# Fitting a minibinder to a glutaredoxin-like protein

The target is an uncharacterized 8.6 kDa glutaredoxin-like protein from the rubredoxin operon of Clostridium pasteurianum.

Target sequence: MIKIYSTPTCPWCKKTKEYLKSKNIDFVDVNVADDMKEREEMRSLSKQSGVPVINIDGNIIVGFNKAEIDKLIEK

Starting binder, 88 residues: SMNAAITAFIRKEGEKMSVSSLKRAKSLLEAEKDLSAKKRRVIKTIDEVMAEKEKNGGDDDGNGQAIVNNLANMDDDDIDDMAKIAAS

In silico complex, binder last:
């Protein structure tokens, strides 16, 4: 399961989602601007408050990072 | 111009960042062996923003690692896209 913590106004989040879509990867998009519980979960997993944060099967990617995404999805 | 658009974008993002986060983003970008002209513009603008923030006193950056990684991991196409959005 792939989950992205994002906000609607975050251009980095948009680029991350577009990148995953280009790889034909399904993901759950969570808006942390409207959901304090999910925002705290993001903070707990990533140890910081910024977006995007991507959880790929328990592996946490902090911020926009195509190279890290590639590494995890190619396995 | 593209340089002006890159500068505006990085200044806008840098307003949200602490000096320590800007230093970390710069360090990650400089670790690349073959820096493009666009990445060199990004680094130069980061230096300018840091100098301005140091003159204006301390700041707080609750966004931490994500904002650093956002800036540090763009390729040239990503920089173009983000600069275009900032210029619109």
């Amino acid at each position: 399961m792939i989950k992205i913590y994002s906000t609607p106004t975050c251009p980095w989040c948009k680029k991350t989602k577009e990148y995953l879509k280009s790889k034909n990867i399904d993901f759950v998009d969570v808006n942390v601007a409207d959901d304090m519980k999910e925002r705290e979960e993001m903070r707990s997993l990533s140890k910081q408050s910024g977006v995007p944060v991507i959880n790929i099967d328990g592996n946490i990617i902090v911020g926009f990072n195509k190279a890290e995404i590639d590494k995890l999805i190619e396995k | 111009s593209m340089n002006a658009a890159i500068t505006a974008f990085i200044r806008k993002e840098g307003e949200k960042m602490s000096v320590s986060s800007l230093k970390r983003a710069k360090s990650l970008l400089e670790a690349e062996k073959d820096l493009s002209a666009k990445k060199r513009r990004v680094i130069k603008t980061i230096d300018e923003v840091m100098a301005e923030k140091e003159k204006n006193g301390g700041d707080d950056d609750g966004n931490g690692q994500a904002i650093v990684n956002n800036l540090a991991n763009m390729d040239d196409d990503d920089i173009d896209d983000m600069a275009k959005i900032a210029a619109s």

The site on the target includes the helical residues Pro11, Trp12 and Lys15, a loop from Gln48 to Pro52, and a stretch from Val62 to Lys66. It offers nonpolar surface, positive charges and backbone groups open to hydrogen bonding. All structures and outcomes here come from computation, with nothing measured at the bench.

Edits always refer to the binder, and each round starts from the working design, the best one so far.

## The target's Gln48 loop and the binder's scaffold

Binder Gly64 only grazes target Gln48, and binder Ile67 has no lasting contact. What comes of Gly64→Asp/Ile67→His?

Prediction: The modelled interaction gets slightly stronger, and both edits enter the working design. Asp64 hydrogen-bonds to the backbone of target Ser49 and rests against Ser49 and Gly50, while His67 just brushes that glycine. The backbone of binder Gln65 also gains a hydrogen bond to target Gln48. The new bonds may explain the gain, though this round cannot separate the edits.

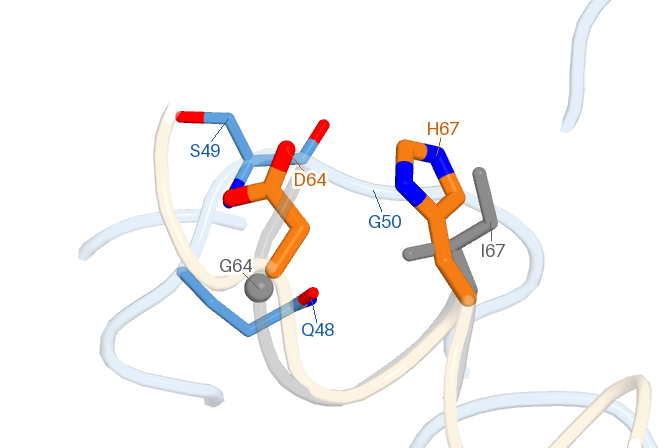
Gly64→Asp/Ile67→His, with old side chains gray, new ones orange, and target Gln48, Ser49 and Gly50 blue. Throughout, dashed lines are the polar contacts of just the one model drawn; the text goes by what most predictions agree on, which may be fewer bonds.

Besides making that bond, binder Gln65 leans on target Val62, whereas binder Val19 is outside the interface. How does Val19→Tyr/Gln65→Asp fare?

Prediction: Binding is about as likely as before, by the model, so the working design stands. Tyr19 finds no partner. Asp65 lies against target Gln48 but gives up both earlier contacts, and binder Asp64 lets go of the loop. Binder Asn63 may compensate by reaching target Gln48 and the Lys47 backbone.

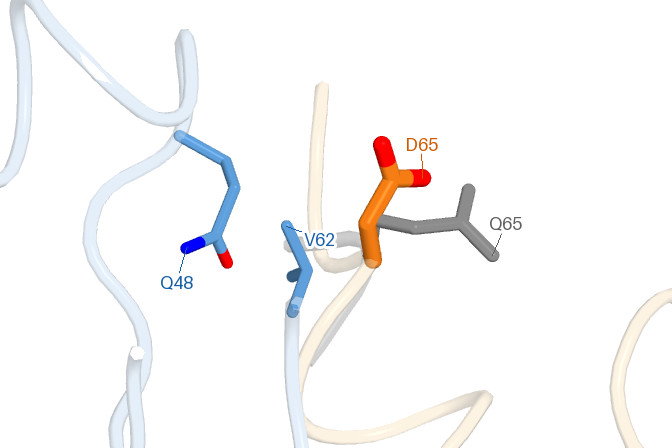
Gln65→Asp beside target Gln48 and Val62.

Thr7, Lys16 and Ala31, in the binder's first two helices, make no steady contact with the target. What does Thr7→Val/Lys16→Ile/Ala31→Gly do?

Prediction: The design is more likely to bind, by the model, and all three edits are kept. None of the new residues engages the target, and binder Asn70 loses a hydrogen bond to the backbone of target Val51. The contacts do not explain this gain.

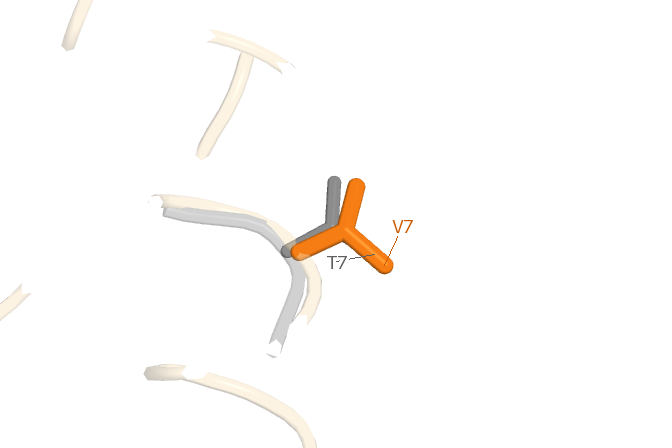
Thr7→Val, with no target residue near enough to draw.

## The binder's fourth helix and the loop before it

Binder Asp64, Asn69 and Asn70 hydrogen-bond to the target backbone at Ser49, Val62 and Phe64 respectively, and Asn70 also touches target Trp12. What follows from Asp64→Asn/Asn69→Arg/Asn70→Gln?

Prediction: The modelled interaction gets far weaker, and the edits are dropped. The binder shifts, leaving Asn64 and Arg69 without steady partners, although Gln70 keeps the bond to target Phe64. Binder Glu13 and Gln65 lose contacts too. The original side chains probably help align the helix, but no single edit can be blamed.

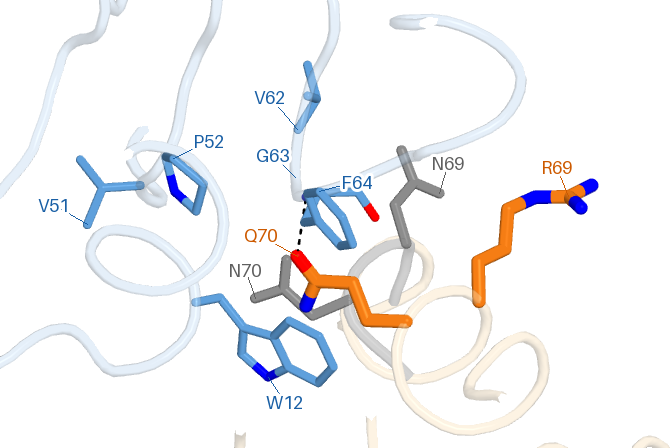
Asn69→Arg/Asn70→Gln near target Trp12, Val62, Gly63 and Phe64.

What if Asp64→Leu alone replaces the carboxylate beside target Ser49 and Gly50 with a nonpolar group?

Prediction: Binding becomes less likely, by the model, so aspartate stays. Leu64 touches target Ser49, but its side chain cannot hydrogen-bond, and new loop contacts from binder Asn63 do not make up the difference. This spot seems to suit a short, charged hydrogen-bond acceptor.

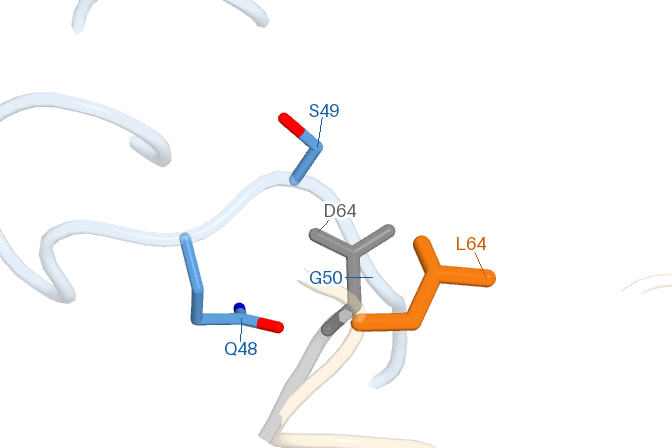
Asp64→Leu beside target Gln48, Ser49 and Gly50.

And Asp64→Tyr/Asn69→Gln, which enlarges the side chains bonded to the backbone of target Ser49 and Val62?

Prediction: This pair weakens the modelled interaction and is set aside. Tyr64 still lies against target Ser49 and Gly50, and Gln69 against target Val62, but both hydrogen bonds are gone. Since both newcomers can form such bonds, the likely trouble is reach and geometry.

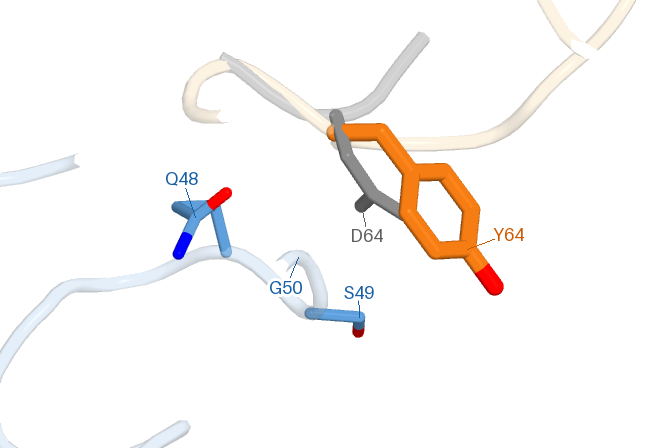
Asp64→Tyr beside target Gln48, Ser49 and Gly50.

Farther along the helix, binder Asn73 rests on target Asn65. Does Asn73→Lys change the picture?

Prediction: The modelled interaction is about the same, and the working design keeps asparagine. Lys73 touches the same neighbour, suggesting that this position tolerates extra length and charge.

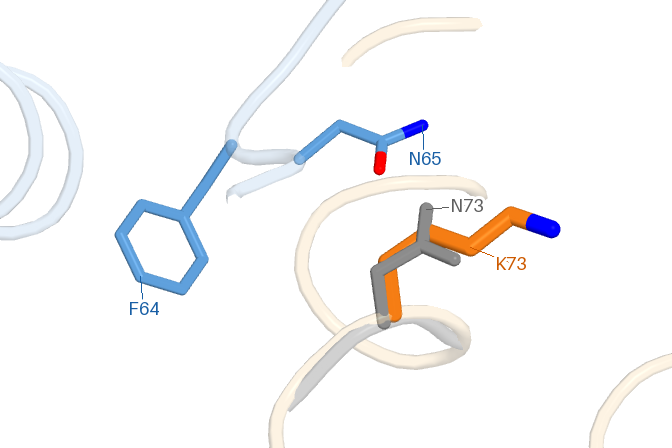
Asn73→Lys near target Phe64 and Asn65.

## The target's Trp12 patch and the binder's third helix

Binder Phe9 and Asn70 both touch target Trp12, with Asn70 also bonded to target Phe64, while binder Gln65 meets target Gln48 and Val62. Where does Phe9→Tyr/Gln65→His/Asn70→Arg lead?

Prediction: By the model, this design is far less likely to bind, and it is discarded. It cannot be placed reliably on the target, so its contacts are unknown. Arginine may be too large for position 70, but the other edits could also contribute.

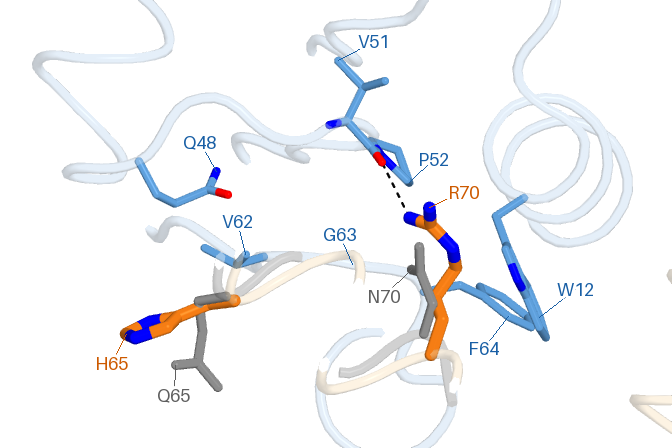
Gln65→His/Asn70→Arg with target Trp12, Gln48, Val62 and Phe64.

Met82, in the binder's fifth helix, nestles against target Pro11, Trp12 and Lys15. What happens with Met82→Trp?

Prediction: The modelled interaction weakens, and methionine remains. Trp82 touches the same residues, so no lost partner explains the result. A flexible chain perhaps fits this surface better than a broad, rigid ring.

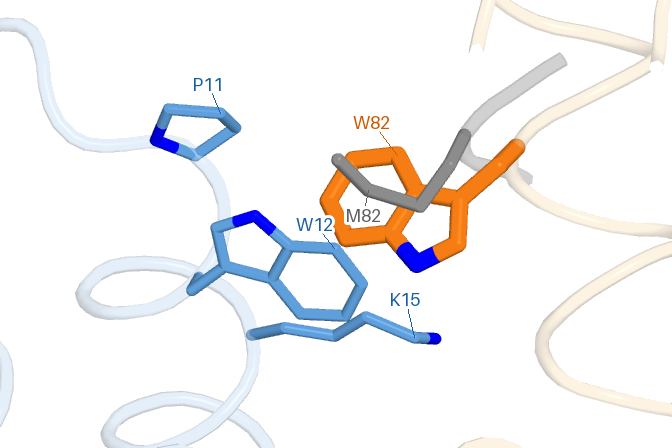
Met82→Trp against target Pro11, Trp12 and Lys15.

Glu48, in the binder's third helix, has no steady partner on the target. What does the charge reversal Glu48→Arg bring?

Prediction: The modelled interaction gets stronger, and Arg48 joins the working design. It has no steady partner either, so contacts offer no explanation. An effect on the binder's fold or overall charge is possible.

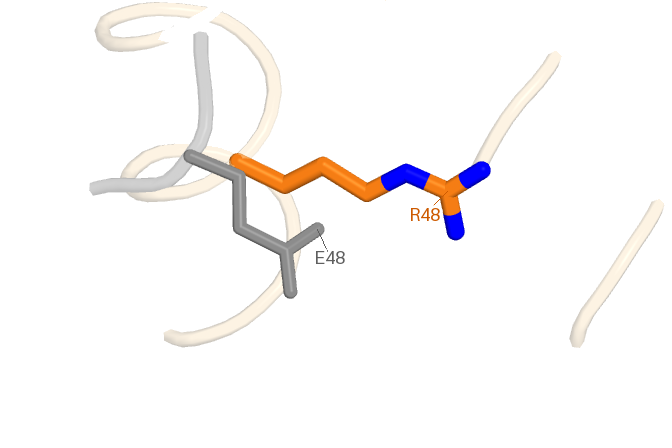
Glu48→Arg, with no target residue close enough to show.

## Across the binding face

Binder Gln65 meets target Gln48 and Val62, binder Asn69 bonds to that valine's backbone, and binder Asp81 forms a salt bridge with target Lys15. How does Gln65→Glu/Asn69→Glu/Asp81→Glu turn out?

Prediction: The design is less likely to bind, by the model, and is not kept. Glu65 retains its contacts, but Glu69 loses the hydrogen bond and binder Asp64 leaves the target's loop. Glu81 holds the salt bridge while approaching target Glu18. Charge repulsion may contribute, as may glutamate's inability to donate a hydrogen bond as asparagine can.

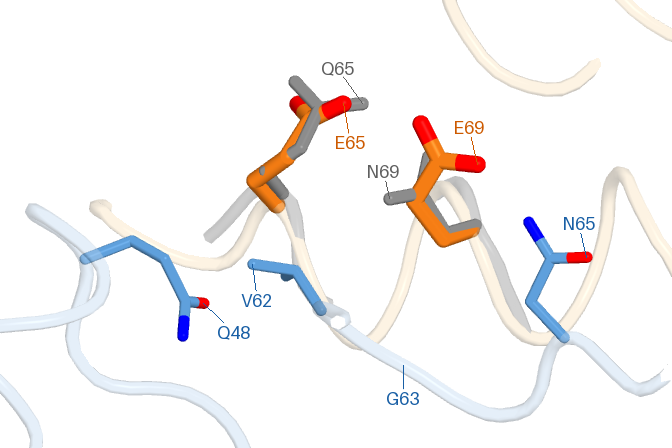
Gln65→Glu/Asn69→Glu near target Gln48, Val62, Gly63 and Asn65.

Binder Ala66 sits against target Gly50 and Val51, its backbone bonded to target Gln48, and binder Met74 touches target Trp12. What is the effect of Ala66→Met/Met74→Val?

Prediction: A weaker modelled interaction leaves the working design unchanged. Val74 still touches target Trp12. Met66 extends to target Val62 and Gly63 but loses the backbone bond, and binder Asp64 loses its contacts. Bulk at position 66 may push the binder off the loop, though that edit is not tested alone.

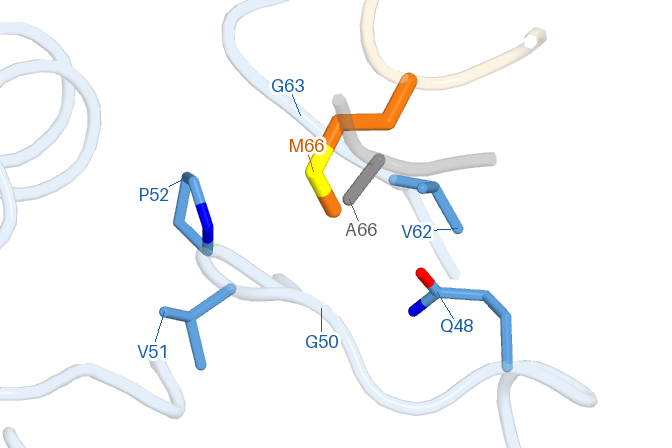
Ala66→Met among target Gln48, Gly50, Val51, Val62 and Gly63.

Binder Glu13 now hydrogen-bonds to target Trp12, and binder Asn70 touches that ring while bonding to the backbone of target Phe64. What if both turn nonpolar, in Glu13→Phe/Asn70→Ile?

Prediction: Binding becomes far less likely, by the model, and neither edit survives. Both new residues touch target Trp12, but both hydrogen bonds vanish. Binder Phe9 also leaves that ring, and binder Asp64 loses target Ser49. Nonpolar contact apparently cannot stand in for these polar links.

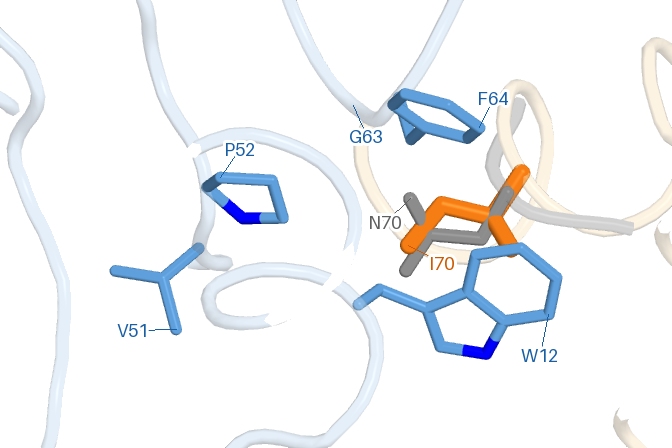
Asn70→Ile near target Trp12, Gly63 and Phe64.

Binder Ser21 lies outside the interface, Asp64 holds target Ser49 and Gly50, and binder His67 skims target Gly50 and Val51. What results from Ser21→Ala/Asp64→His/His67→Ala?

Prediction: The modelled interaction gets weaker, so the edits are left out. Neither alanine engages the target, His64 merely grazes target Gln48, and binder Met82 loses target Lys15. Losing aspartate's hydrogen bond is a plausible cause, in keeping with the other replacements there.

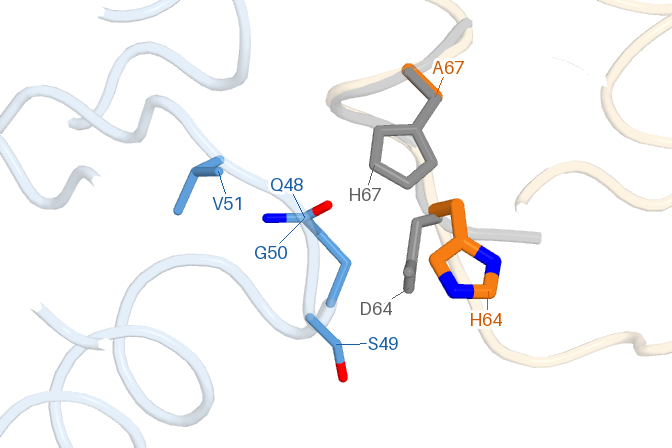
Asp64→His/His67→Ala beside target Gln48, Ser49, Gly50 and Val51.

## The whole interface

The best design carries Thr7→Val/Lys16→Ile/Ala31→Gly/Glu48→Arg/Gly64→Asp/Ile67→His. By the model it is far more likely to bind than the start, with moderate confidence in its predicted interface.

Final sequence: SMNAAIVAFIRKEGEIMSVSSLKRAKSLLEGEKDLSAKKRRVIKTIDRVMAEKEKNGGDDDGNDQAHVNNLANMDDDDIDDMAKIAAS

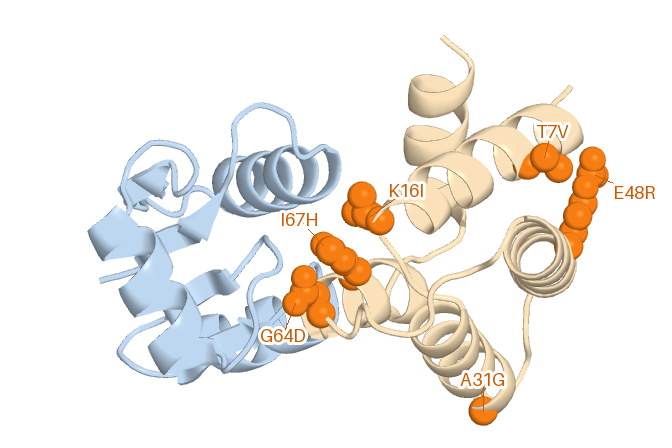
The final complex, with the target pale blue, the binder pale orange, and side chains that differ from the start as orange spheres.

What does this target want from a binder? The predictions favor short polar side chains that meet its backbone: binder Asp64, Asn69 and Asn70, facing target Ser49, Val62 and Phe64. Of these, only Asp64 is tested alone, and one variant loses its bond at no apparent cost. Between them, binder Gln65 and a small Ala66 bond through their own backbone to target Gln48.

Around target Trp12, the favored design places nonpolar Phe9, Met74 and flexible Met82, along with hydrogen-bonding Glu13. Its acidic Asp75, Asp78 and Asp81 pair with the target's Lys15 and Lys66 patch. Binder position 73 accepts asparagine or lysine, and positions outside the interface can improve predicted binding too.

The predictions argue against tryptophan at binder position 82 and against replacing Asp64. Less certainly, because the edits come in groups, they also disfavor bulk at 66, longer side chains at 69 or 70, nonpolar ones at 13 and 70, and an acid that reaches toward target Glu18.